# Nanobody variants against a Stappiaceae HTH psq-type domain protein

The target is an HTH psq-type domain-containing protein from Stappiaceae.

Target sequence: MSPPSAPFAPPAHIAPYVEVLGEALAIRFFLAFGGSELYLPRRPDRSMVVELTGPDKAAMLAEHLGPGIVRVPIPKPWLAAVLEREGKSKAAIARLLHVDQTTVRRWAARARDRTQLSLFDT

Starting nanobody, numbered sequentially rather than by an antibody scheme: EVQLVESGGGLVQPGGSLTLSCAASGFTFDDYILAWYRQAPGKKRELVAAILLDLPLDYMDSVKGRFTISRDNAKNSVYLQMNSLRAEDTAVYYCARFRPFGGGKPSWGQGTLVTVSS

Predicted starting complex, target first:
């Protein structure tokens, strides 16, 4: 098991989703809705978002992102990083995210380089 | 044709245990998010647990520590082990699958009834 480290910090444009949903549910949310336009009503009811997140978290998303139409991001490098941390192979990640393994390897190399630079930037 | 068939429901006393199974067919099992939902009478359907590949992604707060989701890809099955059952766990339990990047539209099974009663 790797040393305990903070999860790869989410990019700013997806941080509100991770803050509201938590990391585990945000992964599922992006995998389900990534690239879709969603209507977030003030009082969600019987929507597919509510079925996935429950009514309380759906309402919090609408509060944070504003009611109305949002386009859900597809944060593939972040998804790849968190899935690999959880022990998924690069091949499984590539197939799930619809990218080639070279792309997953490149994302992993960039994440490793950022970690090494962070150790030296104290 | 995609099929999800739940089984293992029944009557159980509080504090008891039950294992739900969901047999899947008609799709490549590895590529999908699998989940258990439940719906008690007069209530909205709610997420109980979800799993991606062999990684549990989420548990509703009231079942954490009592329920465990797992999958067996060789048998195309997902399981819900339910321990320390309470009356509040009485519901119809549904298996669902979600296509990644598919707009969040699940495929549902028919459900299996769990009754927790003295």
């Amino acid at each position: 098991m790797s040393p305990p480290s903070a999860p790869f910090a989410p990019p700013a444009h997806i941080a509100p989703y991770v803050e509201v949903l938590g990391e585990a549910l945000a992964i599922r949310f992006f995998l389900a809705f990534g690239g879709s336009e969603l209507y977030l009503p003030r009082r969600p009811d019987r929507s597919m978002v509510v079925e996935l997140t429950g009514p309380d978290k759906a309402a919090m998303l609408a509060e944070h992102l504003g009611p109305g139409i949002v386009r859900v991001p597809i944060p593939k490098p972040w998804l790849a990083a968190v899935l690999e941390r959880e022990g998924k192979s690069k091949a499984a990640i590539a197939r799930l995210l619809h990218v080639d393994q070279t792309t997953v390897r490149r994302w992993a190399a960039r994440a490793r380089d950022r970690t090494q630079l962070s150790l030296f930037d104290t | 044709e995609v099929q999800l068939v739940e089984s293992g429901g029944g009557l159980v006393q509080p504090g008891g245990s039950l294992t739900l199974s969901c047999a899947a067919s008609g799709f490549t099992f590895d590529d999908y998010i699998l989940a258990w939902y439940r719906q008690a009478p007069g209530k909205k359907r709610e997420l109980v647990a979800a799993i991606l590949l062999d990684l549990p992604l989420d548990y509703m707060d009231s079942v954490k520590g009592r329920f465990t989701i797992s999958r067996d890809n060789a048998k195309n099955s997902v399981y819900l082990q339910m321990n320390s059952l309470r009356a509040e766990d009485t519901a119809v339990y549904y298996c669902a699958r979600f296509r990644p990047f598919g707009g969040g539209k699940p495929s549902w099974g028919q459900g299996t009834l769990v009754t927790v009663s003295s």

All structures and outcomes here are computed predictions, and none has been tested by experiment.

## CDR3 beside target Ala32

The first variant carries G104D in the binder's CDR3, and computed binding goes down. In the starting design, Gly104 makes a backbone-to-backbone hydrogen bond with target Ala32. With aspartate there, the nanobody cannot be placed reliably on the target, so there are no new contacts to inspect. A short, charged side chain may be hard to accommodate beside this largely nonpolar patch. The starting design remains the incumbent, the best design so far, on which each variant is built and against which it is judged.

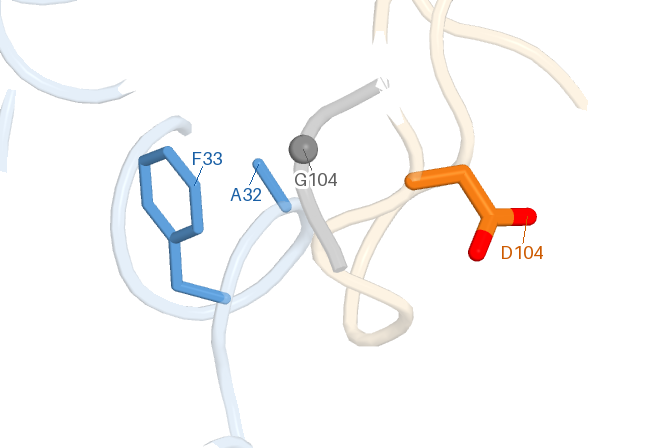
G104D laid onto the earlier design's pose, with the old side chain in gray, the new one in orange, and target Ala32 and Phe33 in blue. Each close-up shows one of several predicted models, with close polar atoms joined by dashes; the text goes by what most predictions agree on, which may be fewer bonds.

With G104W at the same position, predicted affinity stays about level. The backbone bond to target Ala32 goes, as does the packing of binder Tyr37 against target Glu51. In exchange, Trp104 lies against target Phe33, Met48 and Glu51 and hydrogen-bonds to that glutamate. The gains and losses plausibly cancel, so glycine is not the only workable residue here, but the incumbent keeps it.

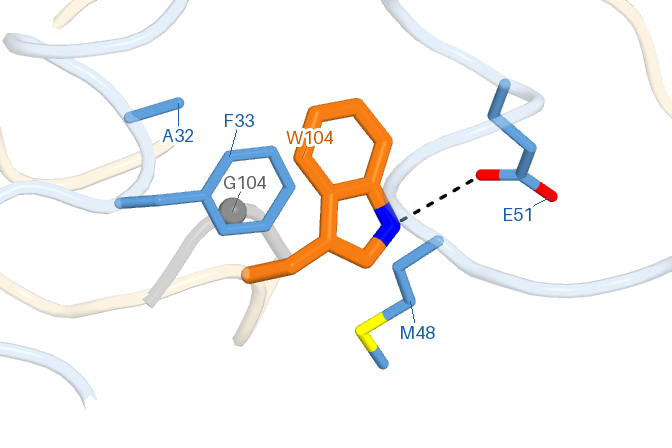
G104W with target Ala32, Phe33, Met48 and Glu51.

The substitution G104P is predicted to impair binding, and the complex has no dependable modelled arrangement. Proline restricts the backbone and lacks an amide hydrogen, so it may disturb the loop's bond to target Ala32 without offering the compensating contacts that tryptophan does.

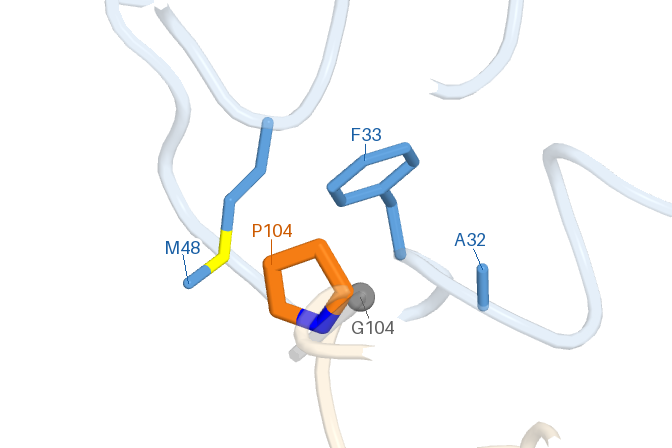
G104P beside target Ala32, Phe33 and Met48.

When F98W and G102M are made together, predicted affinity falls. In the incumbent, binder Phe98 rests against target Leu52, while binder Gly102 only grazes target Leu31 and Ala32. Both substitutions add bulk, and the variant finds no convincing position on the target. Crowding is a reasonable guess, though this pair cannot show which substitution is responsible.

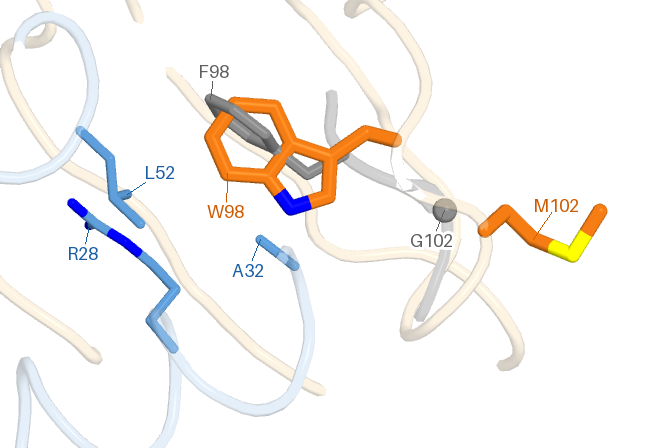
F98W and G102M with target Arg28, Ala32 and Leu52.

## CDR2 and the flanks of CDR3

Pairing L52I in CDR2 with R99K in CDR3 is predicted to improve binding. Binder Leu52 packs against target Leu31 and Leu96; isoleucine keeps both and also reaches target Arg28. Binder Arg99 only brushes target Leu31 and Ala32, and lysine retains a glancing contact with Leu31.

Isoleucine branches closer to the backbone than leucine and may fit this hydrophobic surface better, but neither substitution is tested alone, so the credit belongs to the pair. Both are carried forward in the new incumbent.

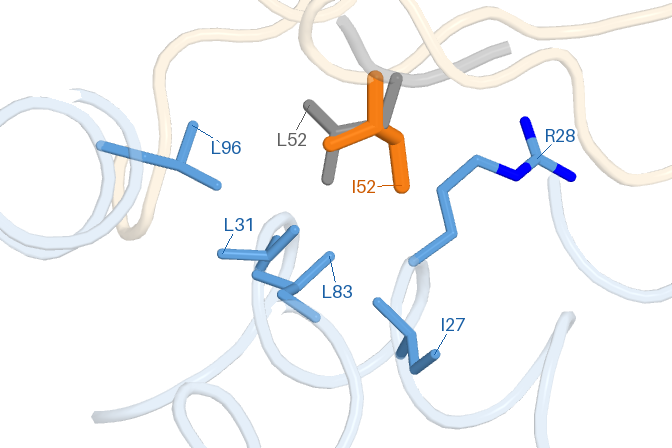
L52I among target Ile27, Arg28, Leu31, Leu83 and Leu96.

The next variant combines D58N with P106R, and computed binding is essentially unchanged. Binder Asp58 lies against target Leu25 and Arg28 and forms a salt bridge with the arginine. Asparagine keeps the packing but trades the bridge for a hydrogen bond to the backbone of target Ala24.

In CDR3, Pro106 hardly reaches target Glu51, whereas Arg106 forms a salt bridge with it and hydrogen-bonds to the backbone of target Met48. Binder Phe98 also picks up target Arg28. A loss at one site may offset a gain at the other, or both may be neutral. Neither substitution is kept.

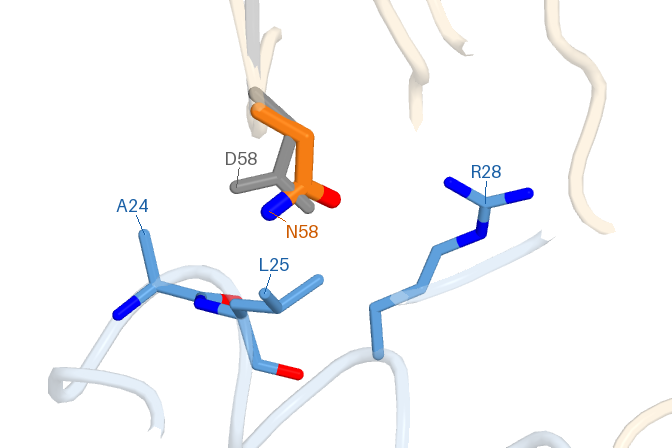
D58N with target Ala24, Leu25 and Arg28.

On its own, P106L leaves predicted affinity about where it was. Leucine turns proline's faint contact with target Glu51 into real packing, and binder Phe98 gains contacts with target Arg28 and Ala32. These additions bring no clear benefit, a reminder that more contact need not mean a better design. The incumbent retains Pro106.

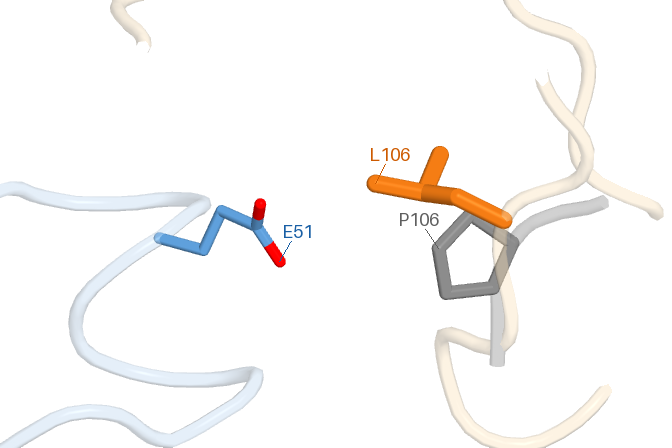
P106L next to target Glu51.

With L53Q in CDR2, computed binding goes up. Binder Leu53 sits against target Lys88, Ala92 and Leu96. Glutamine preserves all of that packing and adds hydrogen bonds to Lys88 and to the backbone of Ala92. Next door, binder Ile52 gains a backbone hydrogen bond to target Lys88.

This part of the target mixes nonpolar surface with polar groups. Glutamine probably suits it because its methylene groups can pack while its amide engages partners that leucine cannot. Gln53 joins Ile52 and Lys99 in the incumbent.

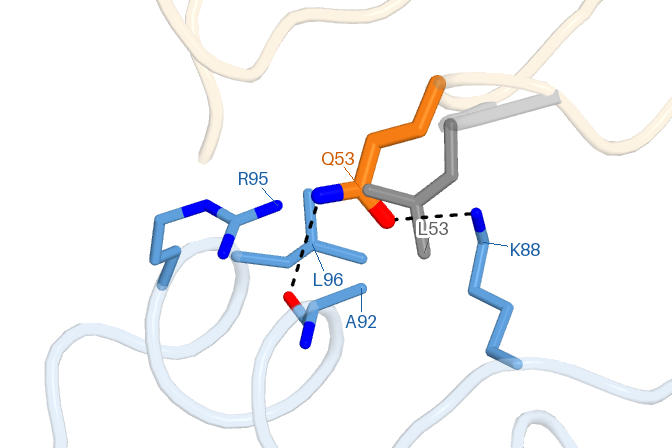
L53Q with target Lys88, Ala92, Arg95 and Leu96.

## The tip and base of CDR3

Predicted affinity falls sharply with F101S. Binder Phe101 nestles among target Leu31, Gly34, Ile74, Lys76 and Leu97, and its backbone hydrogen-bonds to that of Leu31. The serine variant yields no trustworthy placement. A small polar side chain cannot fill the space of a phenyl ring, which suggests that Phe101 is a hydrophobic anchor for the loop.

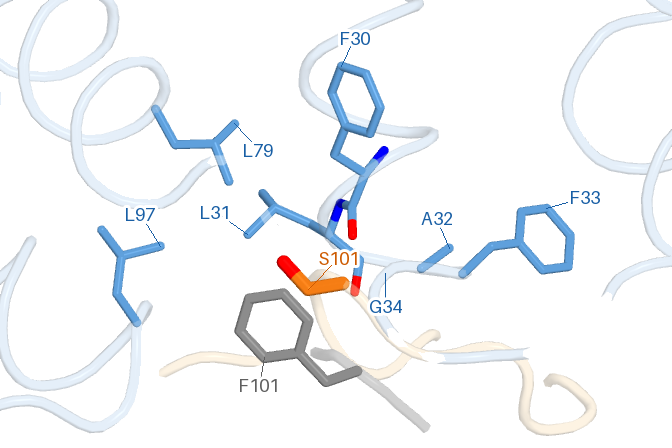
F101S laid onto the earlier design's pose, with target Phe30, Leu31, Ala32, Phe33, Gly34, Leu79 and Leu97.

At the base of the loop, P106K is predicted to impair binding. Lysine forms a salt bridge with target Glu51, which proline only skims, and binder Phe101 adds a contact with target Leu79. However, binder Tyr37 loses its hydrogen bond to the backbone of target Glu51, binder Ile52 loses its backbone bond to target Lys88, and binder Gln53 no longer meets target Leu96. The new charge pair seems too little to repay losses spread across the interface.

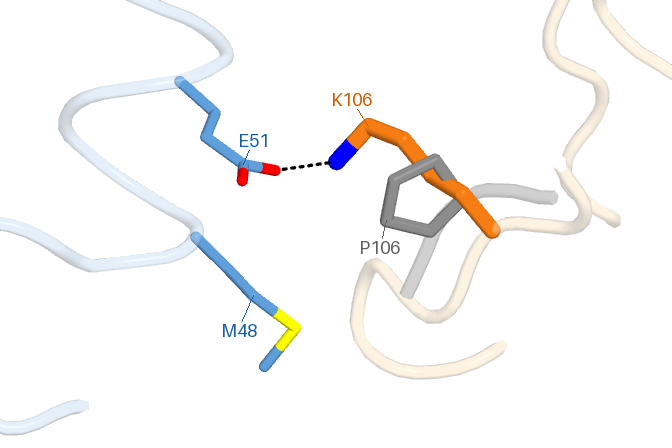
P106K with target Met48 and Glu51.

The variant G102L sends computed binding steeply down. Binder Gly102 makes only marginal contact with target Leu31 and Ala32, yet with leucine no reliable complex emerges. Glycine may be needed for the turn of the loop, or there may be no room for a side chain. Either reading fits the earlier variant containing G102M, and both caution against treating a lightly contacting residue as free to change.

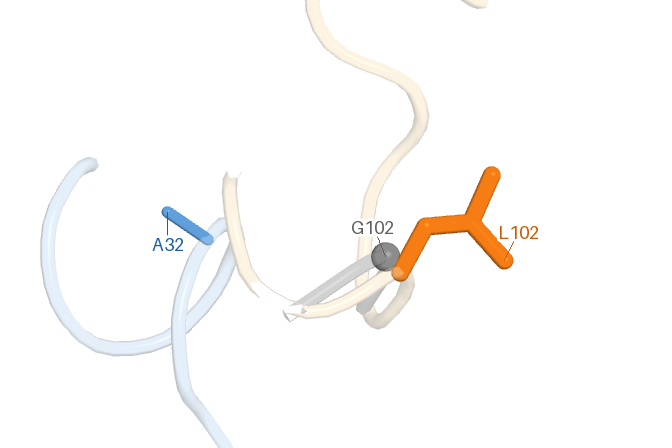
G102L beside target Ala32.

With P106Y, predicted affinity falls. The tyrosine gives up proline's faint contact with target Glu51 and only brushes target Arg28 and Leu52. Binder Phe98 gains target Ala32, but binder Tyr37 loses its bond to the target Glu51 backbone, and binder Gln53 loses its packing against target Leu96. The large ring appears to shift the interface without finding a snug site of its own.

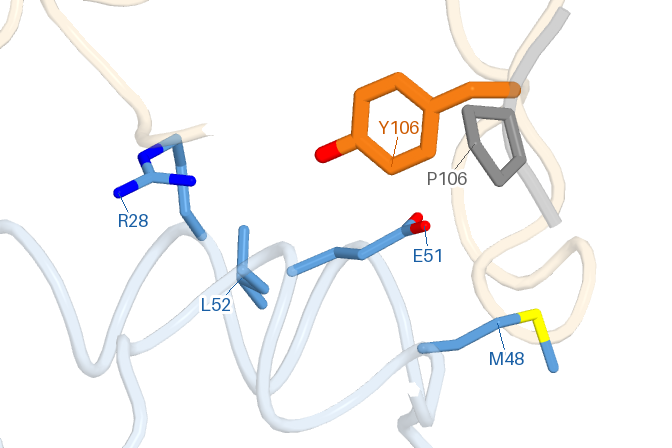
P106Y with target Arg28, Met48, Glu51 and Leu52.

## Around target Arg28, Glu51 and Leu52

In CDR2, D58Y is predicted to impair binding severely. Binder Asp58 provides a salt bridge to target Arg28 and packs there and against target Leu25. Tyr58 is modelled at a different spot, against target Leu52 and hydrogen-bonded to the backbone of target Glu51.

Other contacts move too. Binder Gln53 loses target Ala92, binder Leu57 loses target Ala24, and binder Phe101 exchanges target Lys76 for Phe30 and Leu79. Asparagine also gave up the salt bridge, without a net cost when paired with P106R, so tyrosine's bulk and the altered pose may matter as well as the missing charge.

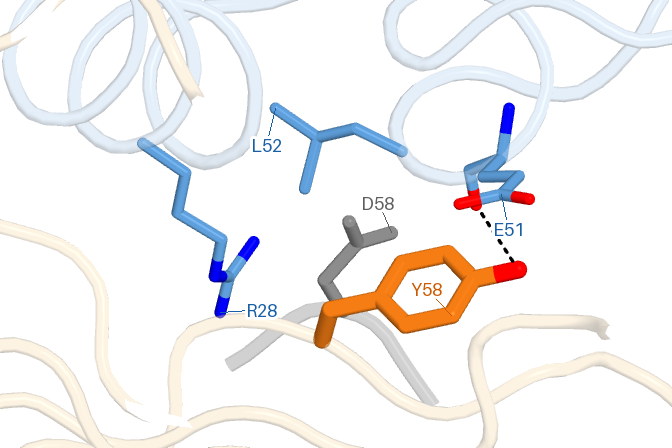
D58Y with the old binder laid onto the new pose, showing target Arg28, Glu51 and Leu52.

P106L is tried again, now on the incumbent carrying Gln53, and predicted affinity rises markedly. Where proline scarcely touches target Glu51, Leu106 packs against both target Glu51 and Leu52. Binder Phe98 gains target Leu31 and Ala32, although binder Tyr37 loses its bond to the target Glu51 backbone. Leucine and phenylalanine plausibly form a more continuous nonpolar surface against the target.

The same substitution made little difference earlier, when it did not reach target Leu52, and the two backgrounds differ only by L53Q. Gln53 may seat the nanobody so that the leucine fits, though variation between predictions could also contribute. Leu106 is carried into the new incumbent.

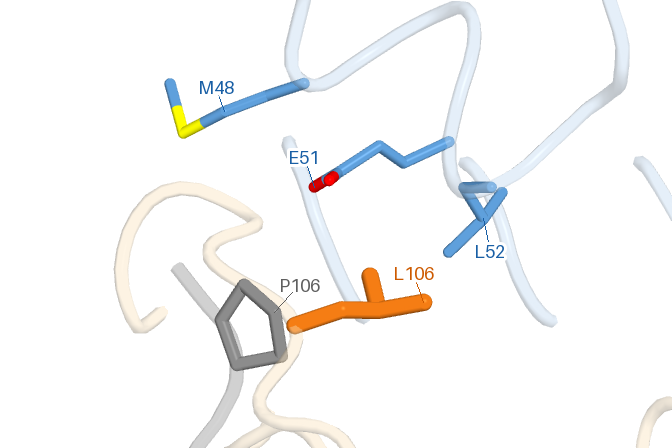
P106L with target Met48, Glu51 and Leu52.

Swapping that leucine for its isomer, L106I, makes computed binding go down. Ile106 still lies against target Glu51 and Leu52, and binder Ala50 even gains a contact with target Arg28, so the contacts do not explain the result. Branching next to the backbone may suit this position less well. Leu106 stays.

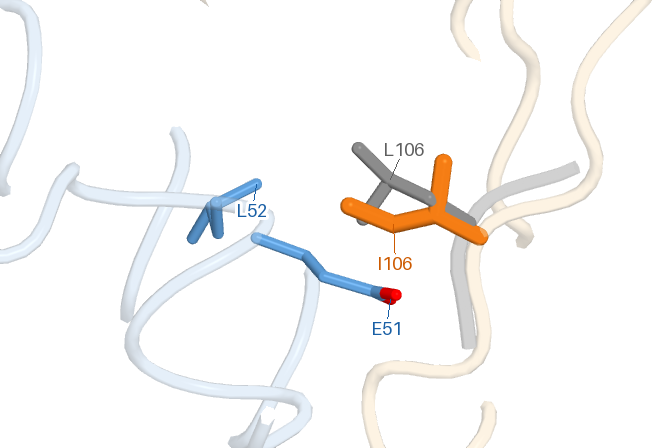
L106I against target Glu51 and Leu52.

## The loops facing target Lys88 and Ala32

Together, Q53E and G103M are predicted to impair binding greatly. Binder Glu53 still touches target Lys88 and forms a salt bridge with target Arg95, but it loses glutamine's hydrogen bonds and its packing against target Ala92 and Leu96. Unlike an amide, a carboxylate cannot donate a hydrogen bond to a backbone carbonyl.

In CDR3, Met103 gives up glycine's backbone bond to target Ala32 for glancing contacts with target Ala32, Phe33, Ser36 and Met48. Elsewhere, binder Tyr37 and Ala50 gain contacts while binder Leu47, Ile52 and Leu57 lose some. Either substitution could account for the drop, and neither is kept.

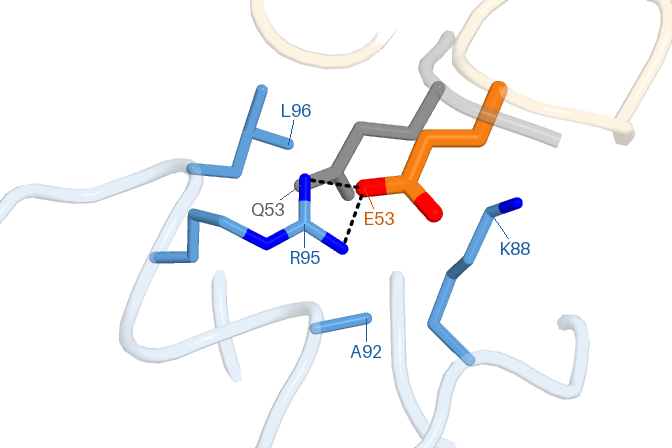
Q53E with target Lys88, Ala92, Arg95 and Leu96.

## The whole interface

The best design overall carries L52I, L53Q, R99K and P106L. Its predicted affinity is far above that of the starting design, and its interface is modelled with confidence.

Final sequence: EVQLVESGGGLVQPGGSLTLSCAASGFTFDDYILAWYRQAPGKKRELVAAIIQDLPLDYMDSVKGRFTISRDNAKNSVYLQMNSLRAEDTAVYYCARFKPFGGGKLSWGQGTLVTVSS

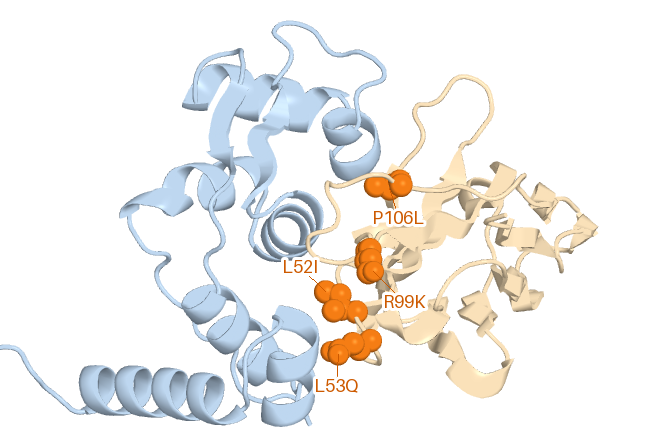
The whole final complex, with the target in pale blue, the binder in pale orange and the side chains that differ from the start as orange spheres.

Against this target, the predictions favor a CDR3 with a large hydrophobic anchor, Phe101, set among target Leu31, Ile74 and Leu97. Glycines follow at binder positions 102 to 104, with Gly103 and Gly104 bonding to the backbone of target Ala32. Binder Phe98 covers target Leu31, Ala32 and Leu52. At binder position 106, leucine is preferred against target Glu51 and Leu52, at least when Gln53 is present.

In CDR2, they favor a nonpolar side chain at position 52 over target Leu31 and Leu96, with isoleucine supported only alongside Lys99. Position 53 does best with a neutral amide that both packs and hydrogen-bonds around target Lys88 and Ala92, and a compact Asp58 complements target Arg28.

The predictions argue against serine at binder position 101, bulk at 102, aspartate or proline at 104, tyrosine at 58, and lysine, tyrosine or isoleucine at 106, as well as Glu53 combined with Met103. A new salt bridge is not enough here if the surrounding packing and hydrogen bonds are lost.